# Substitutions in an antibody Fv against a bacterial DRTGG domain-containing protein

An arginine projects from a helix of the target, a bacterial DRTGG domain-containing protein, and meets both chains of the antibody Fv. The surrounding site is mostly helical, with nonpolar side chains and a run of acidic ones. All structures and outcomes here are computed predictions, plausible but untested by experiment.

Target sequence: MKLSHIREILKAEVLVGKEKLDSFVVTGTASDLMSDMLRGPTSGSVLLTGLNNIQVIRTSVISGVTAVVLVRNKKPTEEMISHAAEHDLPLLSTPYTMYSACGRLYREGLRGVEKTQSRAQGTNKG

Starting Fv: VH: QVQLVQSGAEVKKPGASVKVSCKAFGYEFISRSLHWVRQAPGQGLEWVGWISLGLGLTNYAQKFQGRVTMTRDTSISTAYMELSRLRSDDTAVYYCARESFGIIGLAIWGQGTMVTVSS VL: DIQMTQSPSSVSASVGDRVTIACRASESIDLFLNWYQQRPGKAPQLLIYAASRLHSGVPSRFSGSGSGTDFTLTINSLQPEDFATYYCQQALGTPYTFGGGTKLEIK

Here is the predicted structure of the unmutated complex.
């Protein structure tokens, strides 16, 4: 799913990374616990979060997520914007609540980050 | 390829000011933040502050608040740290440093600028 | 401000030894802990970020571990170039404070 499509689904404002809206997002994840974001398989994901602080941006950089979406119309600080831009990390804001945003993306075919090791055996979709 | 080159050593008297420069090469200057870190002779590293080079936003350690000013001139890819009302315990090597893309840590450092404050 | 305490302040070791350096934060910093190496007369160099992630070009004999308040840098099979001073730094929030350093000397 392209990040531009995620923007449309979520009616999101793009605060950082308009030039990366053609980026491909493989999975979705939602969390307000930074430790979970650091432990999970979040590379190539869009992160939905209710957190609105610099640590969200720094954690997302380390985790390798494709983009961050702030829920409930939260507005990032200038420090967050600057730091996200420094690492070429797209930052969006949606008016939807976390559950609604997750549901809207899942309905459109974006899956979660859960491991599917039992399905991965001997299969290559390319 | 990415380099930070700092201005030369300075000797100052107590009560004076010093302005250290840090010129960036090999990357887009305005898309990065720059940190300043100092090290007194025989001592450890001390974080002074940072500047968002694109926006000019600053954050200073409380110890330096009111005495330090960080600025930049984007036309020549150069950042500055000015420390006023110098005292002997400001004698240190002053480093500029920045994070690399995708890393939360100071991966790129200038060579350091020795500032000596003596009466 | 978050205070960072390193121990030991110095250690003597031989080439081939294993050395462990500890760093403690005054409050939880999650995984936001960096390690730096500084050789005499040189600027510091980043070794490890996010507690355990090796920076590009850092030999695999270096490793970092820990979370919350207690962190460890381990150097396996010391080499002559590893004799330097090591600093931890918290990267959770400003001011991004450093530990006091650990000087690693050849025995």
């Amino acid at each position: 799913m392209k990040l531009s499509h995620i923007r449309e689904i979520l009616k999101a404002e793009v605060l950082v990374g308009k030039e990366k809206l053609d980026s491909f997002v493989v999975t979705g994840t939602a969390s307000d616990l930074m430790s979970d974001m650091l432990r999970g398989p979040t590379s190539g994901s869009v992160l939905l979060t209710g957190l609105n602080n610099i640590q969200v941006i720094r954690t997302s950089v380390i985790s390798g997520v494709t983009a961050v979406v702030l829920v409930r119309n939260k507005k990032p600080t200038e420090e967050m914007i600057s730091h996200a831009a420094e690492h070429d990390l797209p930052l969006l804001s949606t008016p939807y609540t976390m559950y609604s945003a997750c549901g809207r993306l899942y309905r459109e075919g974006l899956r979660g980050v859960e491991k599917t090791q039992s399905r991965a055996q001997g299969t290559n979709k390319g | 390829q990415v380099q930070l080159v700092q201005s030369g050593a300075e000797v100052k008297k107590p009560g004076a000011s010093v302005k250290v420069s840090c010129k960036a090469f090999g990357y887009e200057f305005i898309s990065r933040s720059l940190h300043w870190v100092r090290q007194a002779p025989g001592q450890g590293l001390e974080w002074v502050g940072w500047i968002s080079l694109g926006l000019g936003l600053t954050n200073y350690a409380q110890k330096f608040q009111g005495r330090v000013t960080m600025t930049r001139d984007t036309s020549i890819s150069t950042a500055y740290m000015e420390l006023s009302r110098l005292r002997s315990d400001d004698t240190a090597v002053y480093y500029c440093a920045r994070e690399s893309f995708g890393i939360i840590g100071l991966a790129i450092w200038g060579q350091g600028t020795m500032v000596t404050v003596s009466s | 401000d978050i205070q960072m305490t390193q121990s030991p302040s110095s250690v003597s070791a031989s080439v081939g030894d294993r050395v462990t350096i500890a760093c403690r934060a005054s409050e939880s910093i999650d995984l936001f802990l960096n390690w730096y190496q500084q050789r005499p007369g040189k600027a510091p160099q980043l070794l490890i970020y996010a507690a355990s992630r090796l920076h590009s070009g850092v030999p695999s004999r270096f490793s970092g571990s820990g979370s919350g308040t207690d962190f460890t840098l381990t150097i396996n099979s010391l080499q002559p170039e590893d004799f330097a001073t090591y600093y931890c730094q918290q990267a959770l929030g400003t001011p991004y404070t450093f530990g006091g350093g650990t000087k690693l000397e050849i025995k």

Binder residues are marked VH or VL, and unmarked residues belong to the target. Numbering is sequential along each chain and follows no antibody scheme. Each round modifies the parent, the best design up to that point.

## Round 1: VL L92N

The predicted affinity of the VL L92N variant, set against the parent, comes out behind. The CDR-L3 leucine rests against Q55 and hydrogen bonds to it through its own backbone. The variant cannot be placed reliably on the target, so its contacts are unknown, and the starting design remains the parent.

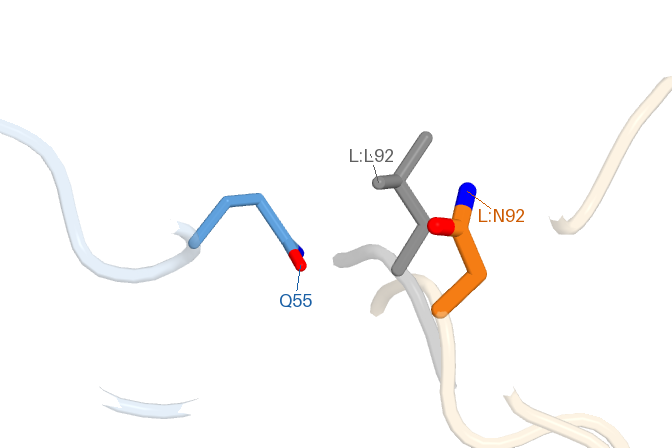
VL L92N beside Q55, with the old side chain gray, the new one orange and the target blue. The close-ups each come from a single predicted structure, whose polar contacts are dashed; the description keeps to bonds found in a majority of the models.

## Round 2: VH I104R

Introducing VH I104R lowers the modelled affinity. This CDR-H3 isoleucine sits among R58, V61, I62 and H87. No dependable pose emerges for the variant, but a long, positive side chain probably suits neither the nonpolar residues nor R58. Isoleucine stays.

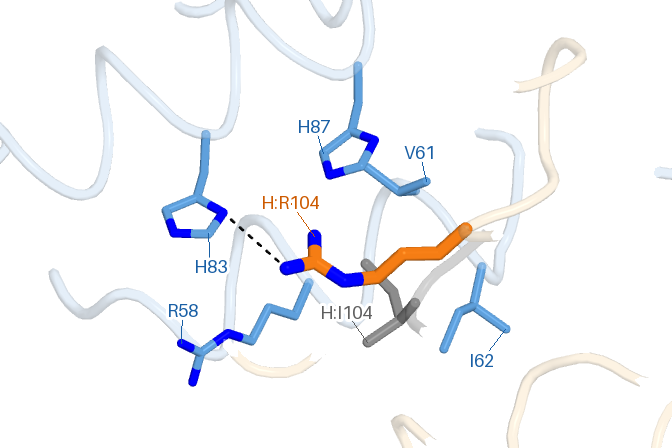
VH I104R among R58, V61, I62, H83 and H87.

## Round 3: VH F101R

With VH F101R, predicted binding improves over the parent. The CDR-H3 phenylalanine lies against H87 and D88; arginine keeps that packing and adds a salt bridge to D88. The pairing seems to outweigh the nearby positive charge of K20, and the substitution is carried forward.

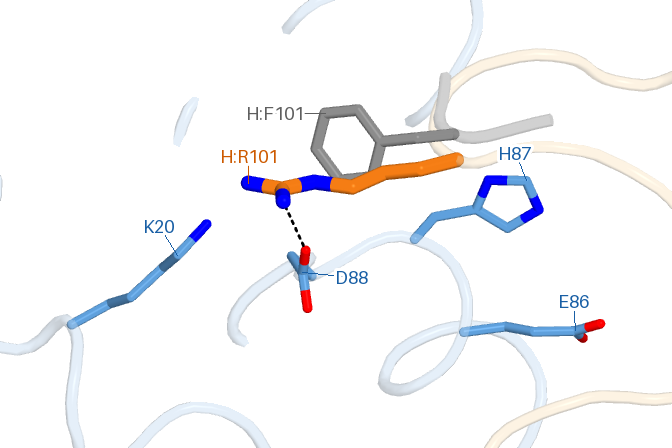
VH F101R with K20, E86, H87 and D88.

## Round 4: VH G102Q+I104Y

The computed affinity of VH G102Q+I104Y falls far behind the parent's. In the parent's CDR-H3, the glycine backbone hydrogen bonds to H87, and the isoleucine contacts R58, V61 and I62. Larger side chains may crowd the loop, but the variant's pose is uncertain and neither substitution is isolated. Both are dropped.

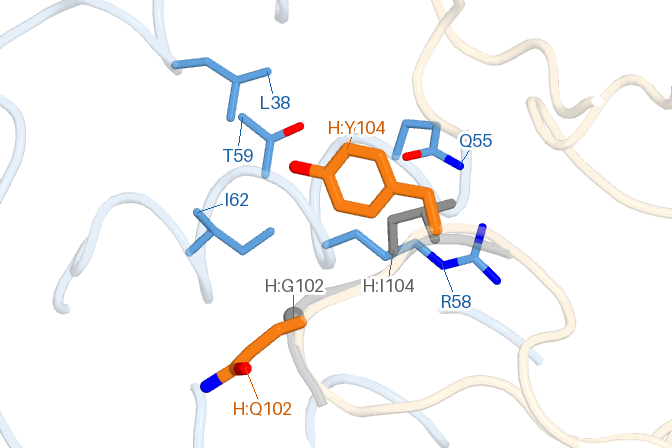
VH G102Q+I104Y near L38, Q55, R58, T59 and I62, with the old binder overlaid on the new pose.

## Round 5: VL G93Y

Introducing VL G93Y raises the predicted affinity. Glycine at this CDR-L3 position only grazes Q55, whereas tyrosine packs against it. The ring probably supplies contact surface that glycine cannot offer, and the variant becomes the parent.

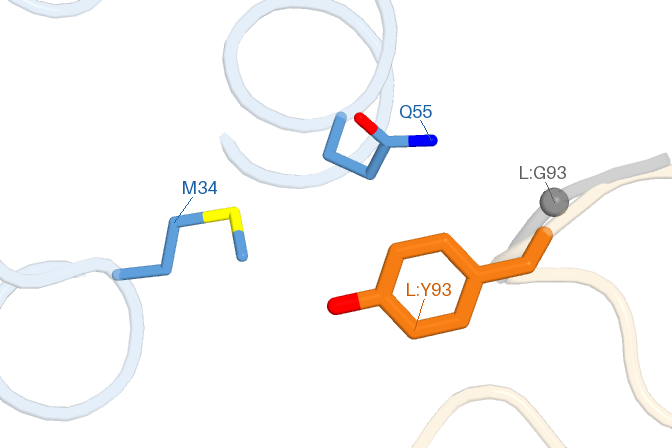
VL G93Y with M34 and Q55.

## Round 6: VH E99H

With VH E99H, modelled binding deteriorates sharply. The CDR-H3 glutamate forms a salt bridge with R58 and a hydrogen bond with H87, although it lies near the similarly charged E86. The variant has no trustworthy pose, but losing the negative partner of R58 is a likely cause. Glutamate is retained.

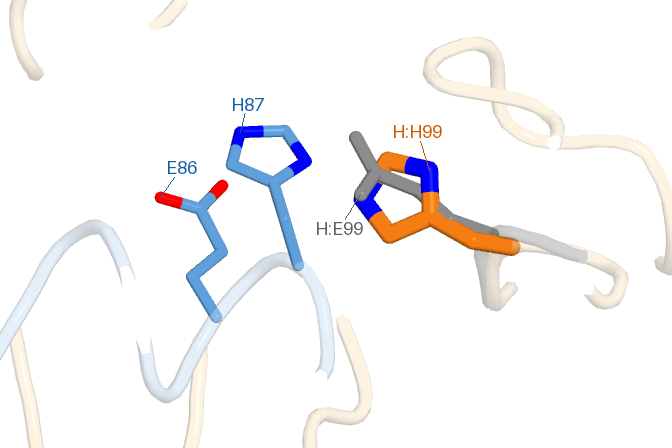
VH E99H near E86 and H87, with the old binder overlaid on the new pose.

## Round 7: VH I104Q

The VH I104Q variant comes out far behind the parent in predicted affinity. Glutamine still touches R58 and V61 and adds hydrogen bonds to H83 and the R58 backbone, but it gives up isoleucine's contacts with I62 and H87.

Elsewhere, VH L55 reaches S82 and VL Y96 hydrogen bonds to R58, while VH E99 loses its salt bridge to R58 and VL L92 its backbone bond to Q55. The new polar contacts apparently cannot repay the lost packing and charge pairing. As with arginine, the result suggests a preference for a nonpolar residue, and isoleucine stays.

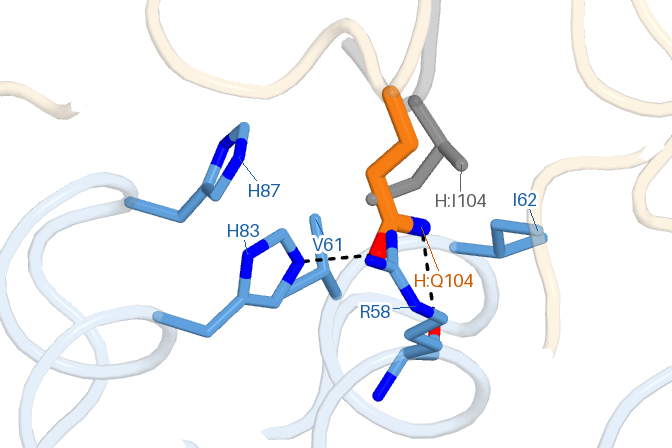
VH I104Q among R58, V61, I62, H83 and H87.

## Round 8: VL L92N

Introducing VL L92N, now next to VL Y93, again lowers the expected affinity. Asparagine preserves the backbone hydrogen bond to Q55 but not leucine's packing there. VH I104 also parts from H87, and VL Y96 from R58. The leucine side chain thus appears to matter beyond its backbone bond, and it is kept.

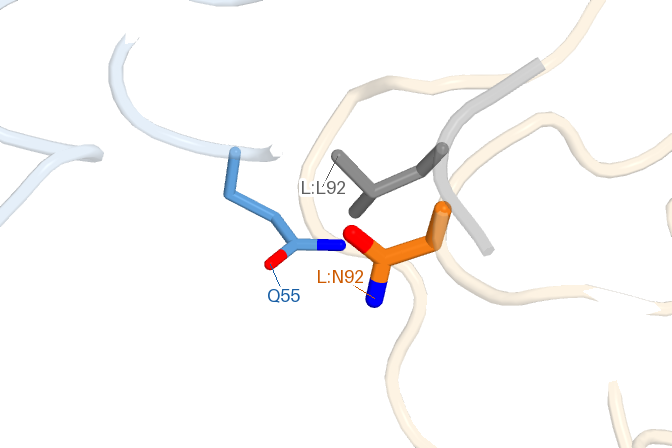
VL L92N beside Q55.

## Round 9: VL A50D

With VL A50D, predicted binding weakens greatly. The small CDR-L2 alanine sits against I62. The variant's placement is unresolved, but a carboxylate facing that nonpolar side chain would probably shed water without gaining a partner. The parent is unchanged.

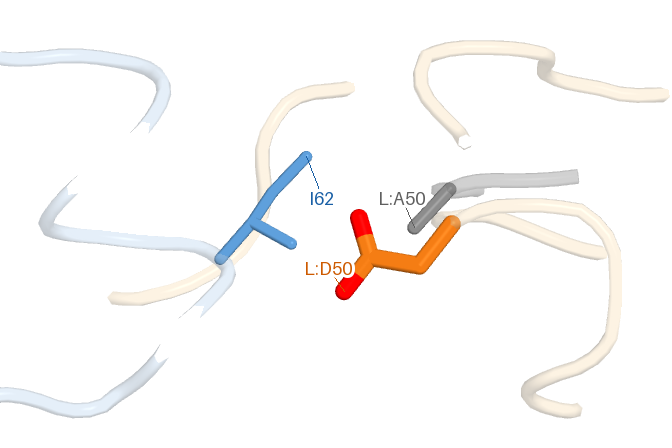
VL A50D beside I62.

## Round 10: VH S52T+L57M

The modelled affinity of VH S52T+L57M comes out about even with the parent's. In CDR-H2, threonine trades serine's hydrogen bond to S82 for packing, and methionine meets E78 as leucine does. These conservative substitutions may be individually neutral or may offset each other. Neither is carried forward.

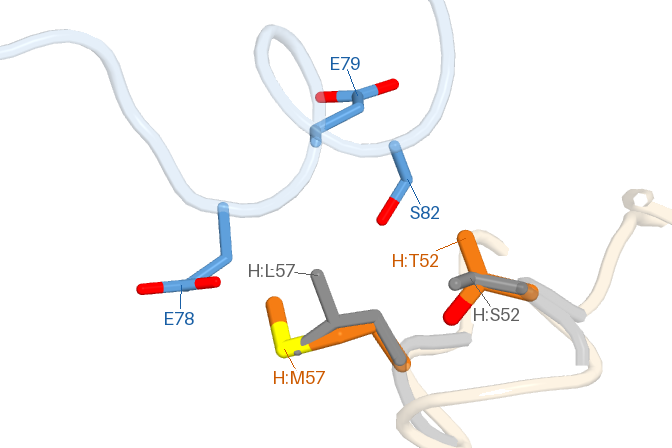
VH S52T+L57M with E78, E79 and S82.

## Round 11: VL D30L

Introducing VL D30L raises the computed affinity. The CDR-L1 aspartate contacts only L38, while leucine spreads across M34, S35 and L38. A hydrophobic side chain is probably a better match for this largely nonpolar patch, and leucine joins the parent.

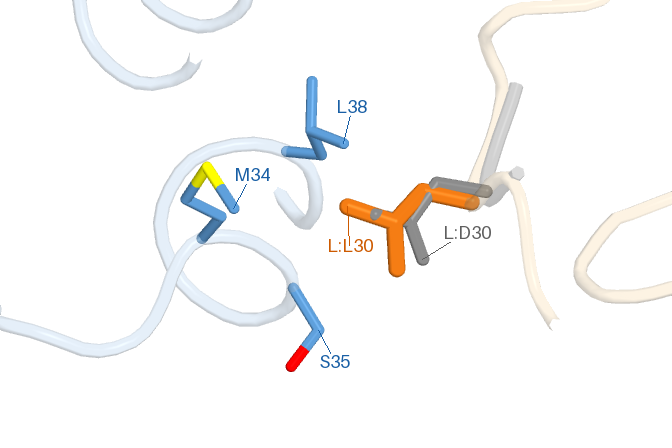
VL D30L with M34, S35 and L38.

## Round 12: VL Y96R

With VL Y96R, predicted binding deteriorates. The CDR-L3 tyrosine lies against R58, and its replacement brings a like charge there. R58 loses its salt bridge to VH E99 and its hydrogen bond to the VL A91 backbone, though it gains one to the VL L92 backbone, and VL Y49 reaches I62. Repulsion likely unsettles the network around R58, and tyrosine is retained.

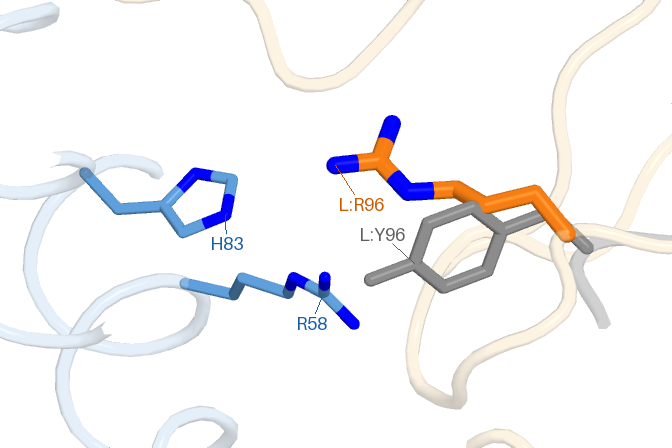
VL Y96R with R58 and H83.

## Round 13: VL R53Y

The VL R53Y variant trails the parent in expected affinity. The CDR-L2 arginine leans on I62 and hydrogen bonds to that residue's backbone, whereas tyrosine makes no lasting contact with the target. The rigid ring apparently cannot reproduce the reach of a flexible donor. Arginine stays.

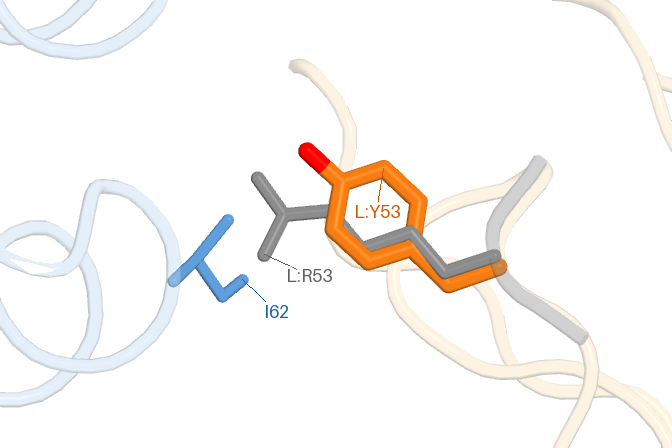
VL R53Y beside I62.

## Round 14: VH S31K+R32Y

Introducing VH S31K+R32Y raises the predicted affinity. In this parent, both CDR-H1 residues merely brush E86. Lysine and tyrosine each settle against it, lysine forms a salt bridge with D88, and VH S33 gains a backbone hydrogen bond to E86. Closer packing and complementary charge may both contribute, though neither substitution can be credited alone. The pair is carried forward.

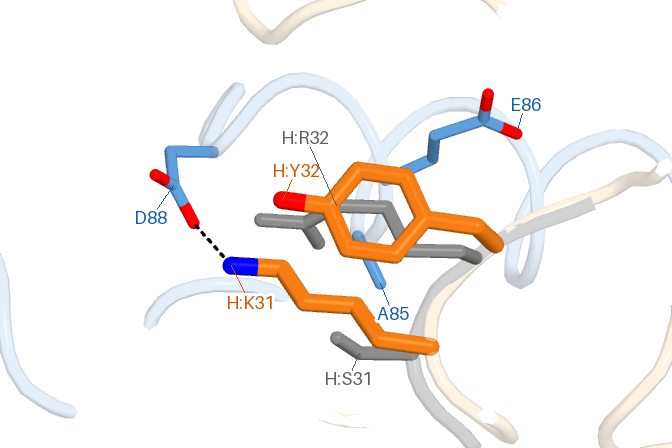
VH S31K+R32Y with A85, E86 and D88.

## Round 15: VH S33P + VL L30G

With VH S33P + VL L30G, modelled binding deteriorates steeply. Proline in CDR-H1 still touches E86 but lacks the hydroxyl and backbone NH that let serine hydrogen bond to it. Glycine in CDR-L1 gives up leucine's contacts with M34, S35 and L38. Either loss could account for the result, and both substitutions are dropped.

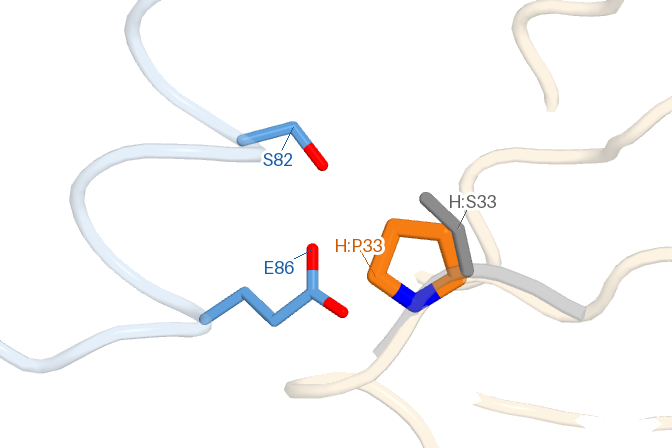
VH S33P with S82 and E86.

## Round 16: VH L57R+I103M

The predicted affinity of VH L57R+I103M comes out behind the parent's. In CDR-H2, arginine exchanges leucine's packing against E78 and E79 for a salt bridge to E78. In CDR-H3, methionine, like isoleucine, only skims V61 and H87. VL Y49 gains contact with I62, while VH I104 loses H87. Lost packing may outweigh the new bridge, but the contacts do not settle which substitution is responsible. The parent stands.

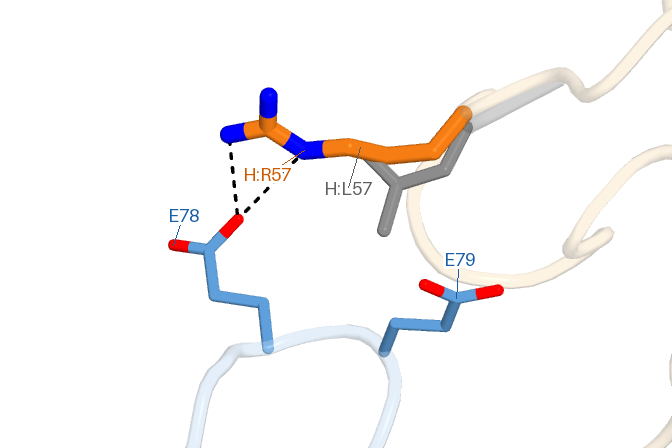
VH L57R with E78 and E79.

## Final design

The best design overall carries VH S31K+R32Y+F101R and VL D30L+G93Y. Its predicted binding is far better than that of the starting Fv, and its interface is modelled with confidence.

Final Fv: VH: QVQLVQSGAEVKKPGASVKVSCKAFGYEFIKYSLHWVRQAPGQGLEWVGWISLGLGLTNYAQKFQGRVTMTRDTSISTAYMELSRLRSDDTAVYYCARESRGIIGLAIWGQGTMVTVSS VL: DIQMTQSPSSVSASVGDRVTIACRASESILLFLNWYQQRPGKAPQLLIYAASRLHSGVPSRFSGSGSGTDFTLTINSLQPEDFATYYCQQALYTPYTFGGGTKLEIK

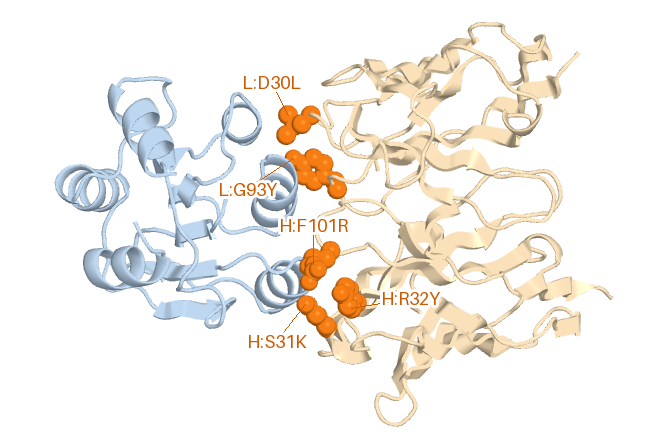
The whole final complex, with the target pale blue, the binder pale orange and side chains that differ from the start as orange spheres.

## What the target asks of a binder

Around R58, the predictions favor an acidic partner at VH E99, aromatic packing from VL Y96 and an aliphatic side chain at VH I104. Nearby, I62 is best served by the small VL A50 and the long hydrogen bond donor VL R53. Q55 takes packing from VL L92 and VL Y93, and the patch of M34, S35 and L38 suits the hydrophobic VL L30.

At the acidic edge, they favor the positive VH R101 near D88, the combination of VH K31 and VH Y32 over E86 and D88, and hydrogen bonding from VH S33 to E86, although the CDR-H1 evidence comes only from paired substitutions.

They disfavor positive charge beside R58, polar or charged replacements for nonpolar contacts, and probably extra bulk at VH G102 and VH I104. A new salt bridge or hydrogen bond accompanies better predicted binding where the existing packing survives, and brings no evident gain where that packing is sacrificed.